User: My target is a NIPSNAP family protein from Pseudoduganella: MITCHVKYIIDPYQLDAFERYSRDWIQIVRRMGGEHHGYFLPAEGANNIACCLFSFASLSDYERYRREAAEDQQCIELVRKATQQKFILSYERSFMRPLLQ

The starting nanobody is: QVQLVESGGGLVQAGGSLRLSCGASGTIISLVYMGWYRQASGKQRELVASIFSDGDTDYADSVKGRFTISRDNAKNTVYLQMNSLKPEDTAVYYCKAIRHDPDALDGYWGQGTQVTVSS

Co-folded model of the target and the binder:
């Protein structure tokens, strides 16, 4: 099993747009065979940092998901909106080995 | 910037063989998804074969047993060995790379190489 961690630097004046984007991705990852552990949004402290965690059985399963997402109309529209509205300023992605117990 | 250049296409008789090459720059092919797609005249582009960063492979049903995707990491090149070619394999063949970037949904495409299979 491999876990993808994404840290986002977001526009703090567009948190609602980021939240709507994130809700859709939770469902997309699940329908494409992933286990989504959720998004974690600003609450106290920094107002512009968010992250998410999701897992696949293998890195090749993650790559199948990426290939499917590149052809999926919902995913294409979400990325188009994020690119146009610029509510994600930067991100850092890491692949990690989960240790859950 | 990622660039992909296909080569090895041409005219071949049915039952023959061709080997396509996709040379990559701006990415390390063993760290990303690589795939071969094809587009026959008037048709949609379709997936033919995939090689994943961990070396796992997948094939379209129409080419299983006849086509083999492989890679040479030292040359940063992906290959498609096409055996037992049929006229219906006639198409422009494209190489595609998909990096792990969340915002790169389309990936990167080569310019394509023509394969023509005569009866």
């Amino acid at each position: 099993m491999i876990t993808c961690h994404v840290k986002y630097i977001i526009d703090p004046y567009q948190l609602d747009a980021f939240e709507r984007y994130s809700r859709d991705w939770i469902q997309i990852v699940r329908r494409m065979g992933g286990e989504h552990h959720g998004y974690f949004l600003p609450a106290e402290g920094a107002n512009n940092i968010a992250c998410c965690l999701f897992s696949f059985a293998s890195l090749s399963d993650y790559e199948r998901y990426r290939r499917e997402a590149a052809e999926d109309q919902q995913c294409i529209e979400l990325v188009r909106k994020a690119t146009q509205q610029k509510f994600i300023l930067s991100y850092e992605r890491s692949f990690m080995r989960p240790l859950l117990q | 910037q990622v660039q992909l250049v296909e080569s090895g296409g041409g005219l071949v008789q049915a039952g023959g063989s061709l080997r396509l090459s996709c040379g990559a720059s701006g990415t390390i092919i063993s760290l990303v998804y690589m795939g071969w797609y094809r587009q026959a005249s008037g048709k949609q582009r379709e997936l033919v074969a995939s090689i994943f960063s961990d070396g796992d492979t997948d094939y379209a049903d129409s080419v299983k047993g006849r086509f083999t995707i492989s890679r040479d990491n030292a040359k940063n090149t992906v290959y498609l060995q096409m055996n037992s070619l049929k006229p219906e394999d006639t198409a422009v063949y494209y190489c595609k790379a998909i990096r792990h970037d969340p915002d790169a949904l389309d990936g990167y495409w080569g310019q394509g190489t023509q394969v023509t299979v005569s009866s």

How does it sit?

Expert: All structures here, and all verdicts on binding, are computed rather than measured. Numbering runs sequentially along each chain, without an antibody scheme.

The nanobody lies along a helical stretch of the target. CDR1's Tyr33 packs against target Glu63 and Arg67. In CDR2, Phe52 covers target Ser60, Glu63 and Arg64, while Asp56 and Asp58 form salt bridges with Arg64. CDR3 reaches from these helices to the target's strand residues Tyr91, Arg93 and Phe95.

This is our first template, the best design so far, against which a candidate is judged.

User: Predict the direction in which Asp101Gln/Pro102Asp shifts affinity.

Expert: Upward; predicted affinity rises sharply. In CDR3, Asp101 makes a backbone hydrogen bond to target Arg66, and Pro102 rests on target Tyr91. Their replacements reach further: Gln101 bonds to target Tyr91 and Arg93, and Asp102 makes backbone bonds to Arg66 and Arg93. The richer network plausibly explains the gain, though neither mutation can take sole credit. Both enter the template.

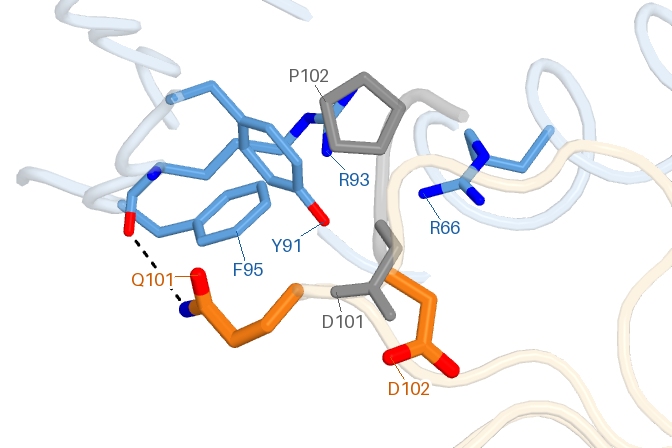
Asp101Gln/Pro102Asp near target Arg66, Tyr91 and Arg93, with old side chains gray, new ones orange and target residues blue. Only one of the repeated predictions is pictured each time, with dashes for its possible hydrogen bonds; the discussion ignores those that don't recur across predictions.

User: I'm worried Asp102Gly might wreck binding. Should I be?

Expert: Yes, binding is predicted to worsen greatly. Gly102 keeps the backbone bond to target Arg93 but loses the one to Arg66, and neighboring Gln101 lets go of target Tyr91 and Arg93. Glycine's flexibility may loosen the loop.

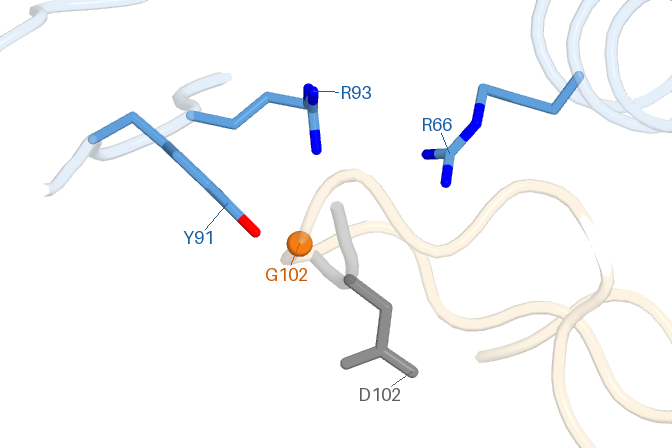
Asp102Gly beside target Arg66, Tyr91 and Arg93.

User: Describe the change in predicted affinity resulting from His100Leu.

Expert: Predicted affinity falls. CDR3's His100 nestles among target Leu59, Tyr62, Glu63 and Phe95. Leucine preserves that packing, but its side chain cannot hydrogen-bond to Glu63. Backbone bonds to target Tyr62 and Arg66 also disappear, as does Gln101's hold on the strand. Hydrophobic filling alone seems insufficient.

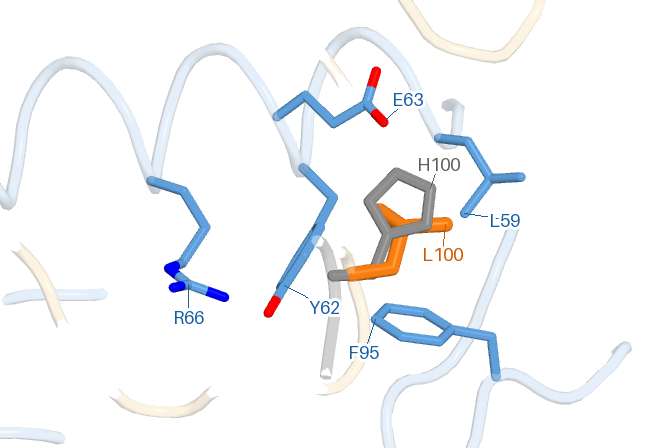
His100Leu among target Leu59, Tyr62, Glu63 and Phe95.

User: Statement: Phe52Ser would impair recognition of the target. True?

Expert: True, predicted recognition is severely impaired, and no reliable binding mode emerges. Phe52 spreads its ring over target Ser60, Glu63 and Arg64, a surface that small, polar serine probably cannot cover.

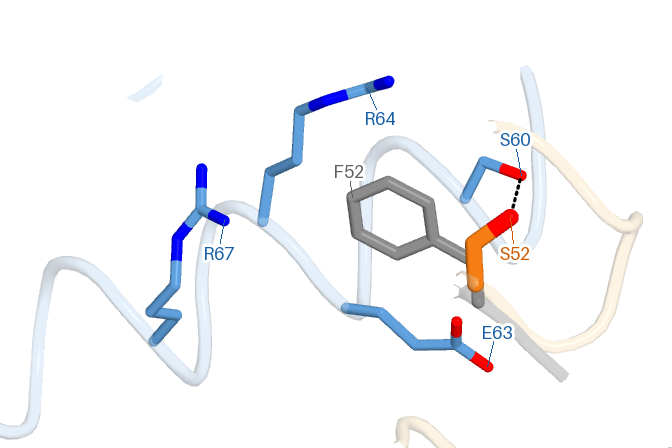
Phe52Ser near target Ser60, Glu63 and Arg64.

User: I'm tempted to drop Ser50Thr/Ala104Trp from the panel. Would that mean missing a better binder?

Expert: No, predicted binding declines steeply, and the candidate's placement is uncertain. In the template, CDR2's Ser50 hydrogen-bonds to target Arg67, and CDR3's Ala104 makes a backbone bond to target Arg66. Either added bulk could crowd the interface; the pair doesn't reveal which.

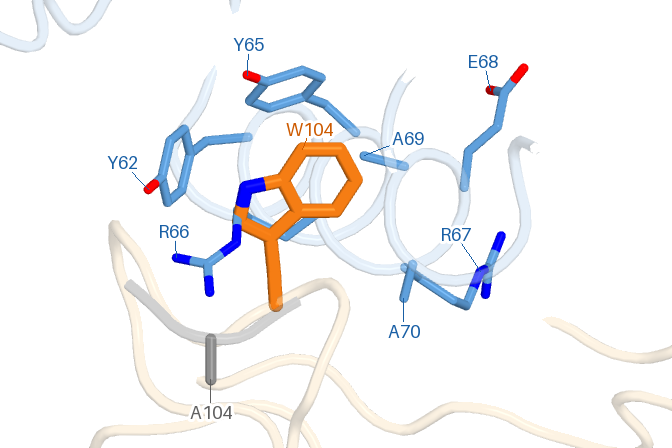
Ala104Trp, laid onto the template's pose, near target Tyr65, Arg66 and Ala69.

User: Does Tyr33Asp strengthen binding to the target?

Expert: No, modelled binding gets much weaker, with no convincing pose. Tyr33's ring lies against target Glu63 and Arg67. Aspartate might seem a partner for the arginine, but it removes that broad surface and may repel the glutamate.

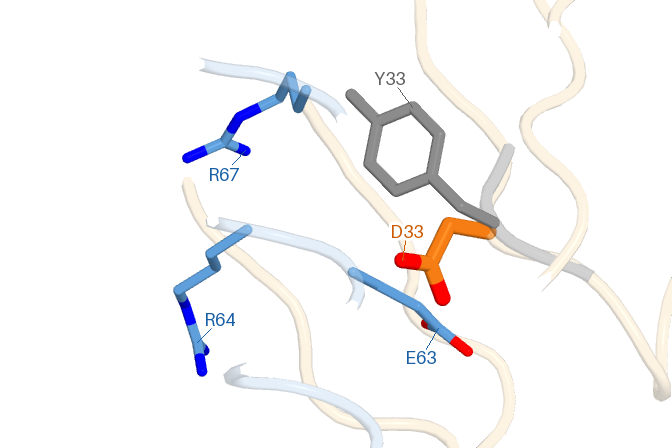
Tyr33Asp, laid onto the template's pose, near target Glu63 and Arg67.

User: Which way does Ala104Leu shift affinity?

Expert: Upward; predicted affinity rises. Where Ala104 offers only a backbone bond to target Arg66, leucine packs against target Trp25, Arg66 and Val79. Reaching this largely hydrophobic patch apparently outweighs the loss of some contacts from binder Gln101 and Asp103 to target Tyr91. Leu104 joins the template.

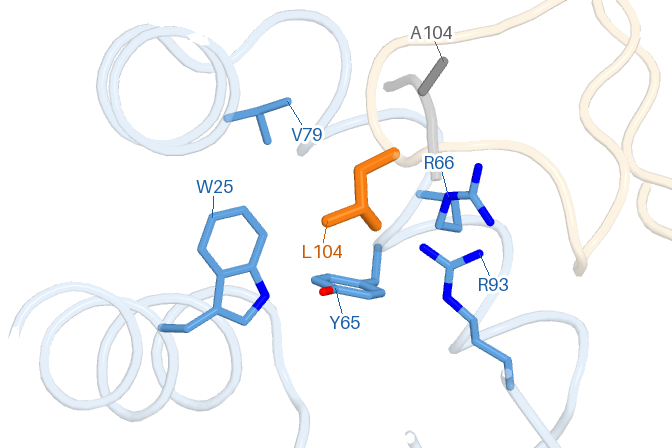
Ala104Leu among target Trp25, Arg66 and Val79.

User: Should I worry that Ser53Arg might wreck binding?

Expert: Yes, binding is expected to worsen greatly, and the nanobody finds no dependable position. CDR2's Ser53 hydrogen-bonds to target Glu63 through both backbone and side chain. Arginine has the complementary charge but is probably too long for such a close fit.

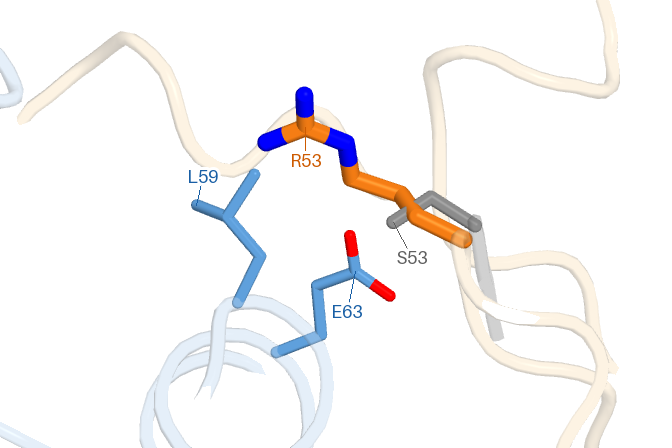
Ser53Arg, laid onto the template's pose, near target Leu59 and Glu63.

User: What change in predicted affinity comes with Phe52Leu?

Expert: Predicted affinity falls. Leucine touches the same target residues, Ser60, Glu63 and Arg64, so the contacts alone don't explain it. With serine faring far worse, I infer that hydrophobic bulk helps and a flat ring fits best.

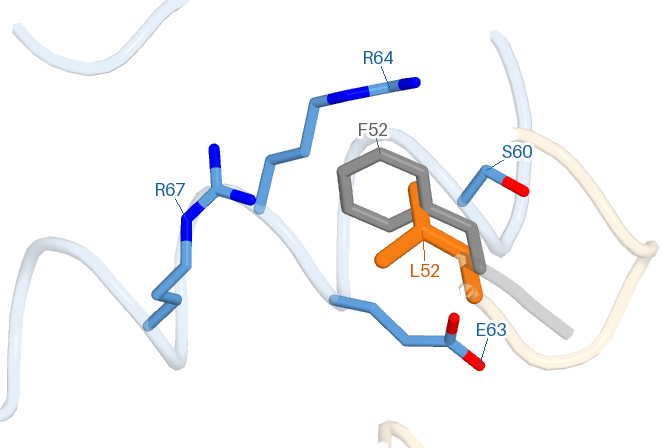
Phe52Leu against target Ser60, Glu63 and Arg64.

User: Statement: Val32Gln would impair recognition. True?

Expert: True, recognition is predicted to suffer badly. CDR1's Val32 only grazes target Glu63. Gln32 bonds to the backbone of target Ala70 and packs against Val79, but with the nanobody in a different pose. These contacts therefore belong to another arrangement and don't simply add to the existing ones.

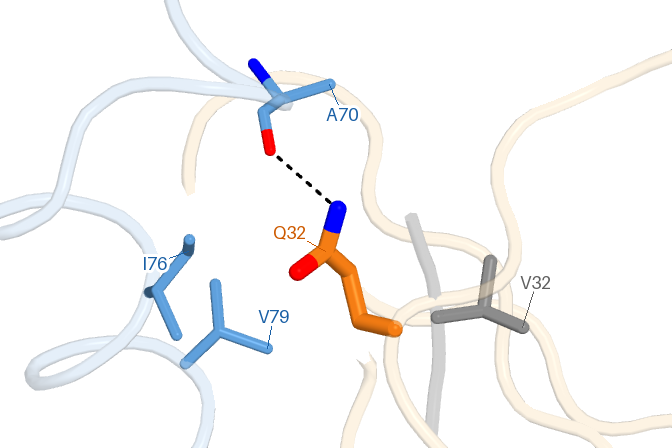
Val32Gln near target Ala70, Ile76 and Val79, with the old binder laid onto the new pose.

User: If I drop Tyr33Trp, would I miss a better binder?

Expert: No, predicted binding declines sharply. Tryptophan keeps tyrosine's contact with target Arg67 but loses Glu63. Binder Ser50 and Asp58 also lose their bonds to Arg67, and a few new CDR3 contacts don't compensate. The larger ring may disturb the network around that arginine.

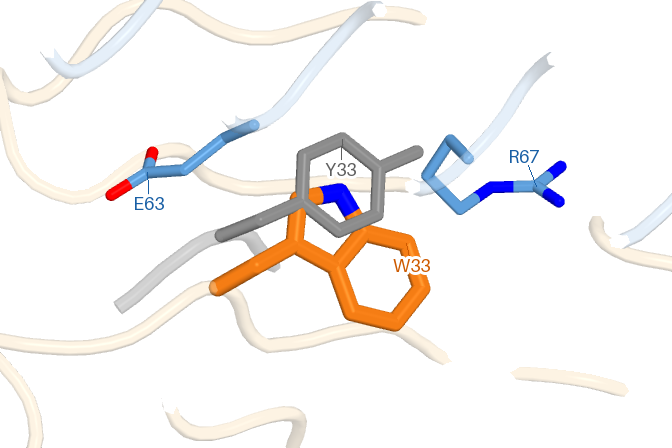
Tyr33Trp beside target Glu63 and Arg67.

User: Does Asp103Lys strengthen binding?

Expert: Yes, it strengthens predicted binding, and Lys103 enters the template. CDR3's Asp103 has a backbone bond to target Arg66 and a hydrogen bond to Tyr91. Lysine makes backbone bonds to both and packs against Tyr91, while binder Leu105 gains contact with target Ala69 and Cys75. No salt bridge appears, so the benefit may come from lysine's long aliphatic stem and a better seated loop.

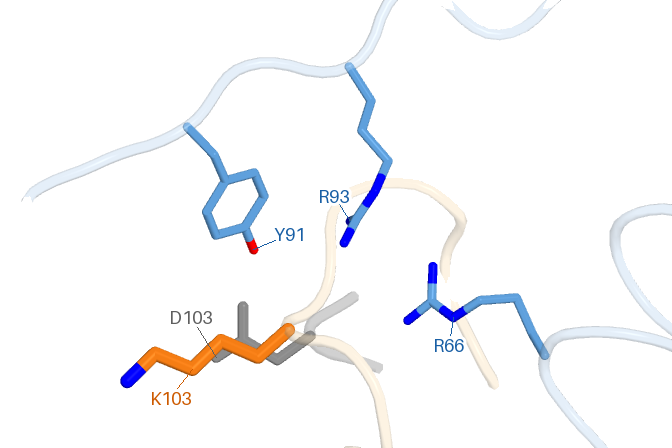
Asp103Lys near target Arg66, Tyr91 and Arg93.

User: Predict the direction of the affinity shift with His100Tyr.

Expert: Downward; computed affinity drops steeply. Tyrosine retains histidine's packing partners, its hydrogen bond to target Glu63 and its backbone bonds to target Arg66 and Arg93. The contacts leave the loss unexplained, though a larger ring might fit less comfortably.

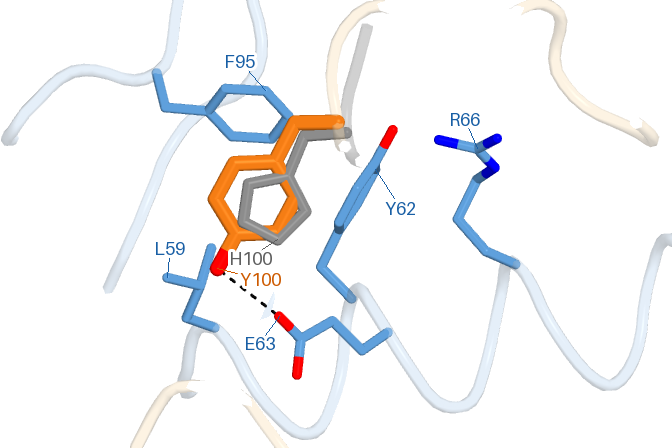
His100Tyr among target Leu59, Tyr62, Glu63 and Phe95.

User: I'm worried about Ser53Glu/Gln101Trp. Should I be?

Expert: Yes, binding is predicted to worsen greatly, leaving no trustworthy pose. Glutamate would put a negative charge where Ser53 bonds to target Glu63, and tryptophan replaces the amide with which Gln101 bonds to the backbone of target Arg93. Either could be responsible.

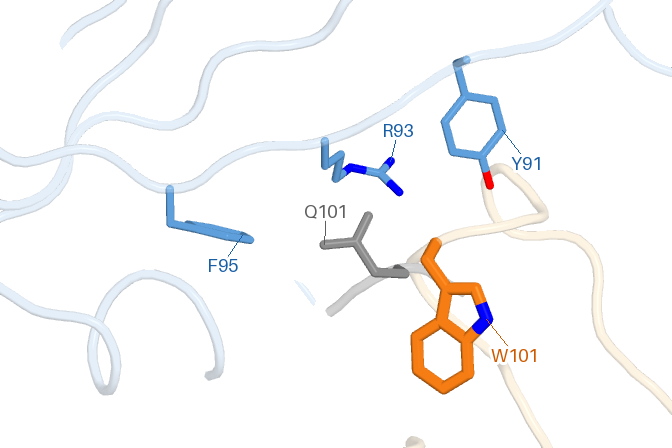
Gln101Trp near target Tyr91, Arg93 and Phe95.

User: Describe what His100Leu/Gln101Asp does to predicted affinity.

Expert: It falls heavily, and the complex cannot be modelled with confidence. Neither replacement side chain can ordinarily donate a hydrogen bond, whereas His100 bonds to target Glu63 and Gln101 to the backbone of target Arg93. Leu100 alone was less damaging, suggesting that Asp101 adds harm, though that was on an earlier template.

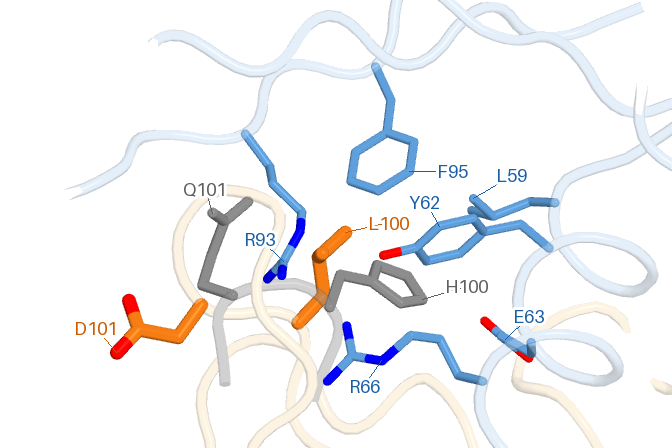
His100Leu/Gln101Asp, laid onto the template's pose, near target Glu63, Arg93 and Phe95.

User: Statement: Asp54Tyr/Asp106Tyr would impair recognition. True?

Expert: True, predicted recognition is strongly impaired, with no clear binding mode. CDR2's Asp54 hydrogen-bonds to target Ser60, while CDR3's Asp106 merely brushes target Arg66. Added bulk or lost negative charge near an arginine-rich surface could matter, but the mutations' effects can't be separated.

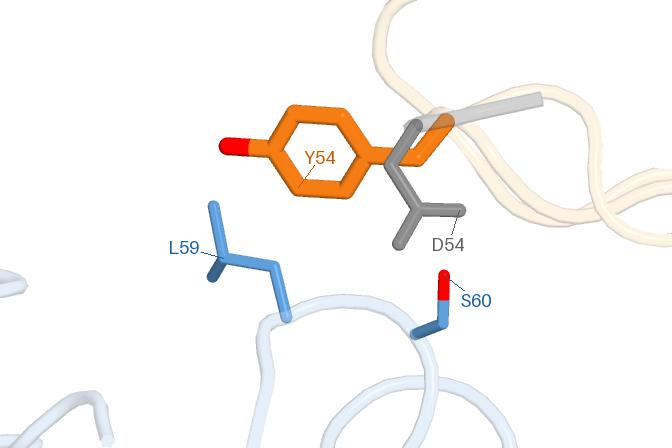
Asp54Tyr near target Leu59 and Ser60.

User: Would dropping Ser53Thr/His100Leu mean missing a better binder?

Expert: No, predicted binding declines. Thr53 keeps both of serine's bonds to target Glu63 and adds packing there. Leu100 retains its backbone bonds but loses contact with Glu63. Its earlier showing makes leucine the likelier cause, although threonine is never tested alone.

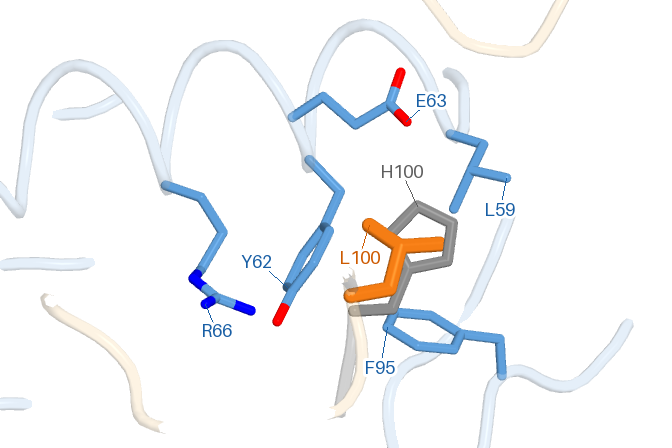
His100Leu near target Leu59, Tyr62, Glu63 and Phe95.

User: Which design is best overall?

Expert: The one carrying Asp101Gln/Pro102Asp/Asp103Lys/Ala104Leu, all in CDR3. It has a confidently modelled interface and is predicted to bind far better than the start.

Its sequence is: QVQLVESGGGLVQAGGSLRLSCGASGTIISLVYMGWYRQASGKQRELVASIFSDGDTDYADSVKGRFTISRDNAKNTVYLQMNSLKPEDTAVYYCKAIRHQDKLLDGYWGQGTQVTVSS

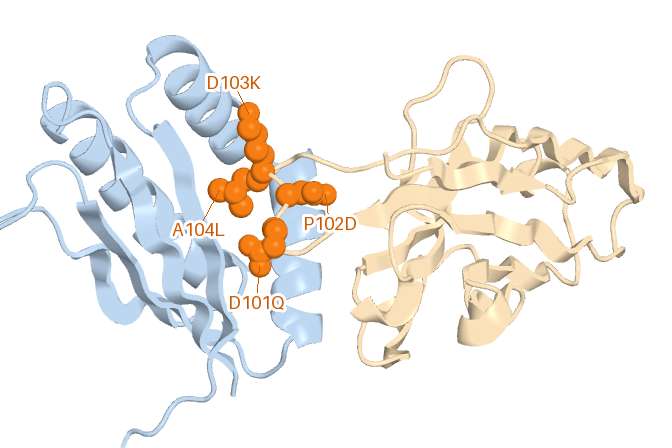
The final complex, with the target pale blue, the binder pale orange and side chains that differ from the start as orange spheres.

User: So what does this target want from a binder?

Expert: The predictions favor a close fit around target Glu63, Arg64 and Arg67. On the binder, that means tyrosine at 33, phenylalanine at 52, a small hydroxyl side chain at 53 and histidine at 100. Ser50, Asp54, Asp56 and Asp58 supply polar partners, though none is tested individually.

In CDR3, they favor Gln101, Asp102 and Lys103 bonding to target Arg66, Tyr91 and Arg93, largely through the backbone, with Leu104 reaching target Trp25 and Leu105 covering the patch around Ala70 and Val79.

They disfavor glycine at 102, glutamine at 32, arginine at 53, and smaller or larger substitutes at 33 and 100. Shrinking Phe52 also costs predicted affinity. Around target Glu63, neither complementary charge nor keeping the same contacts is enough; shape appears to matter too.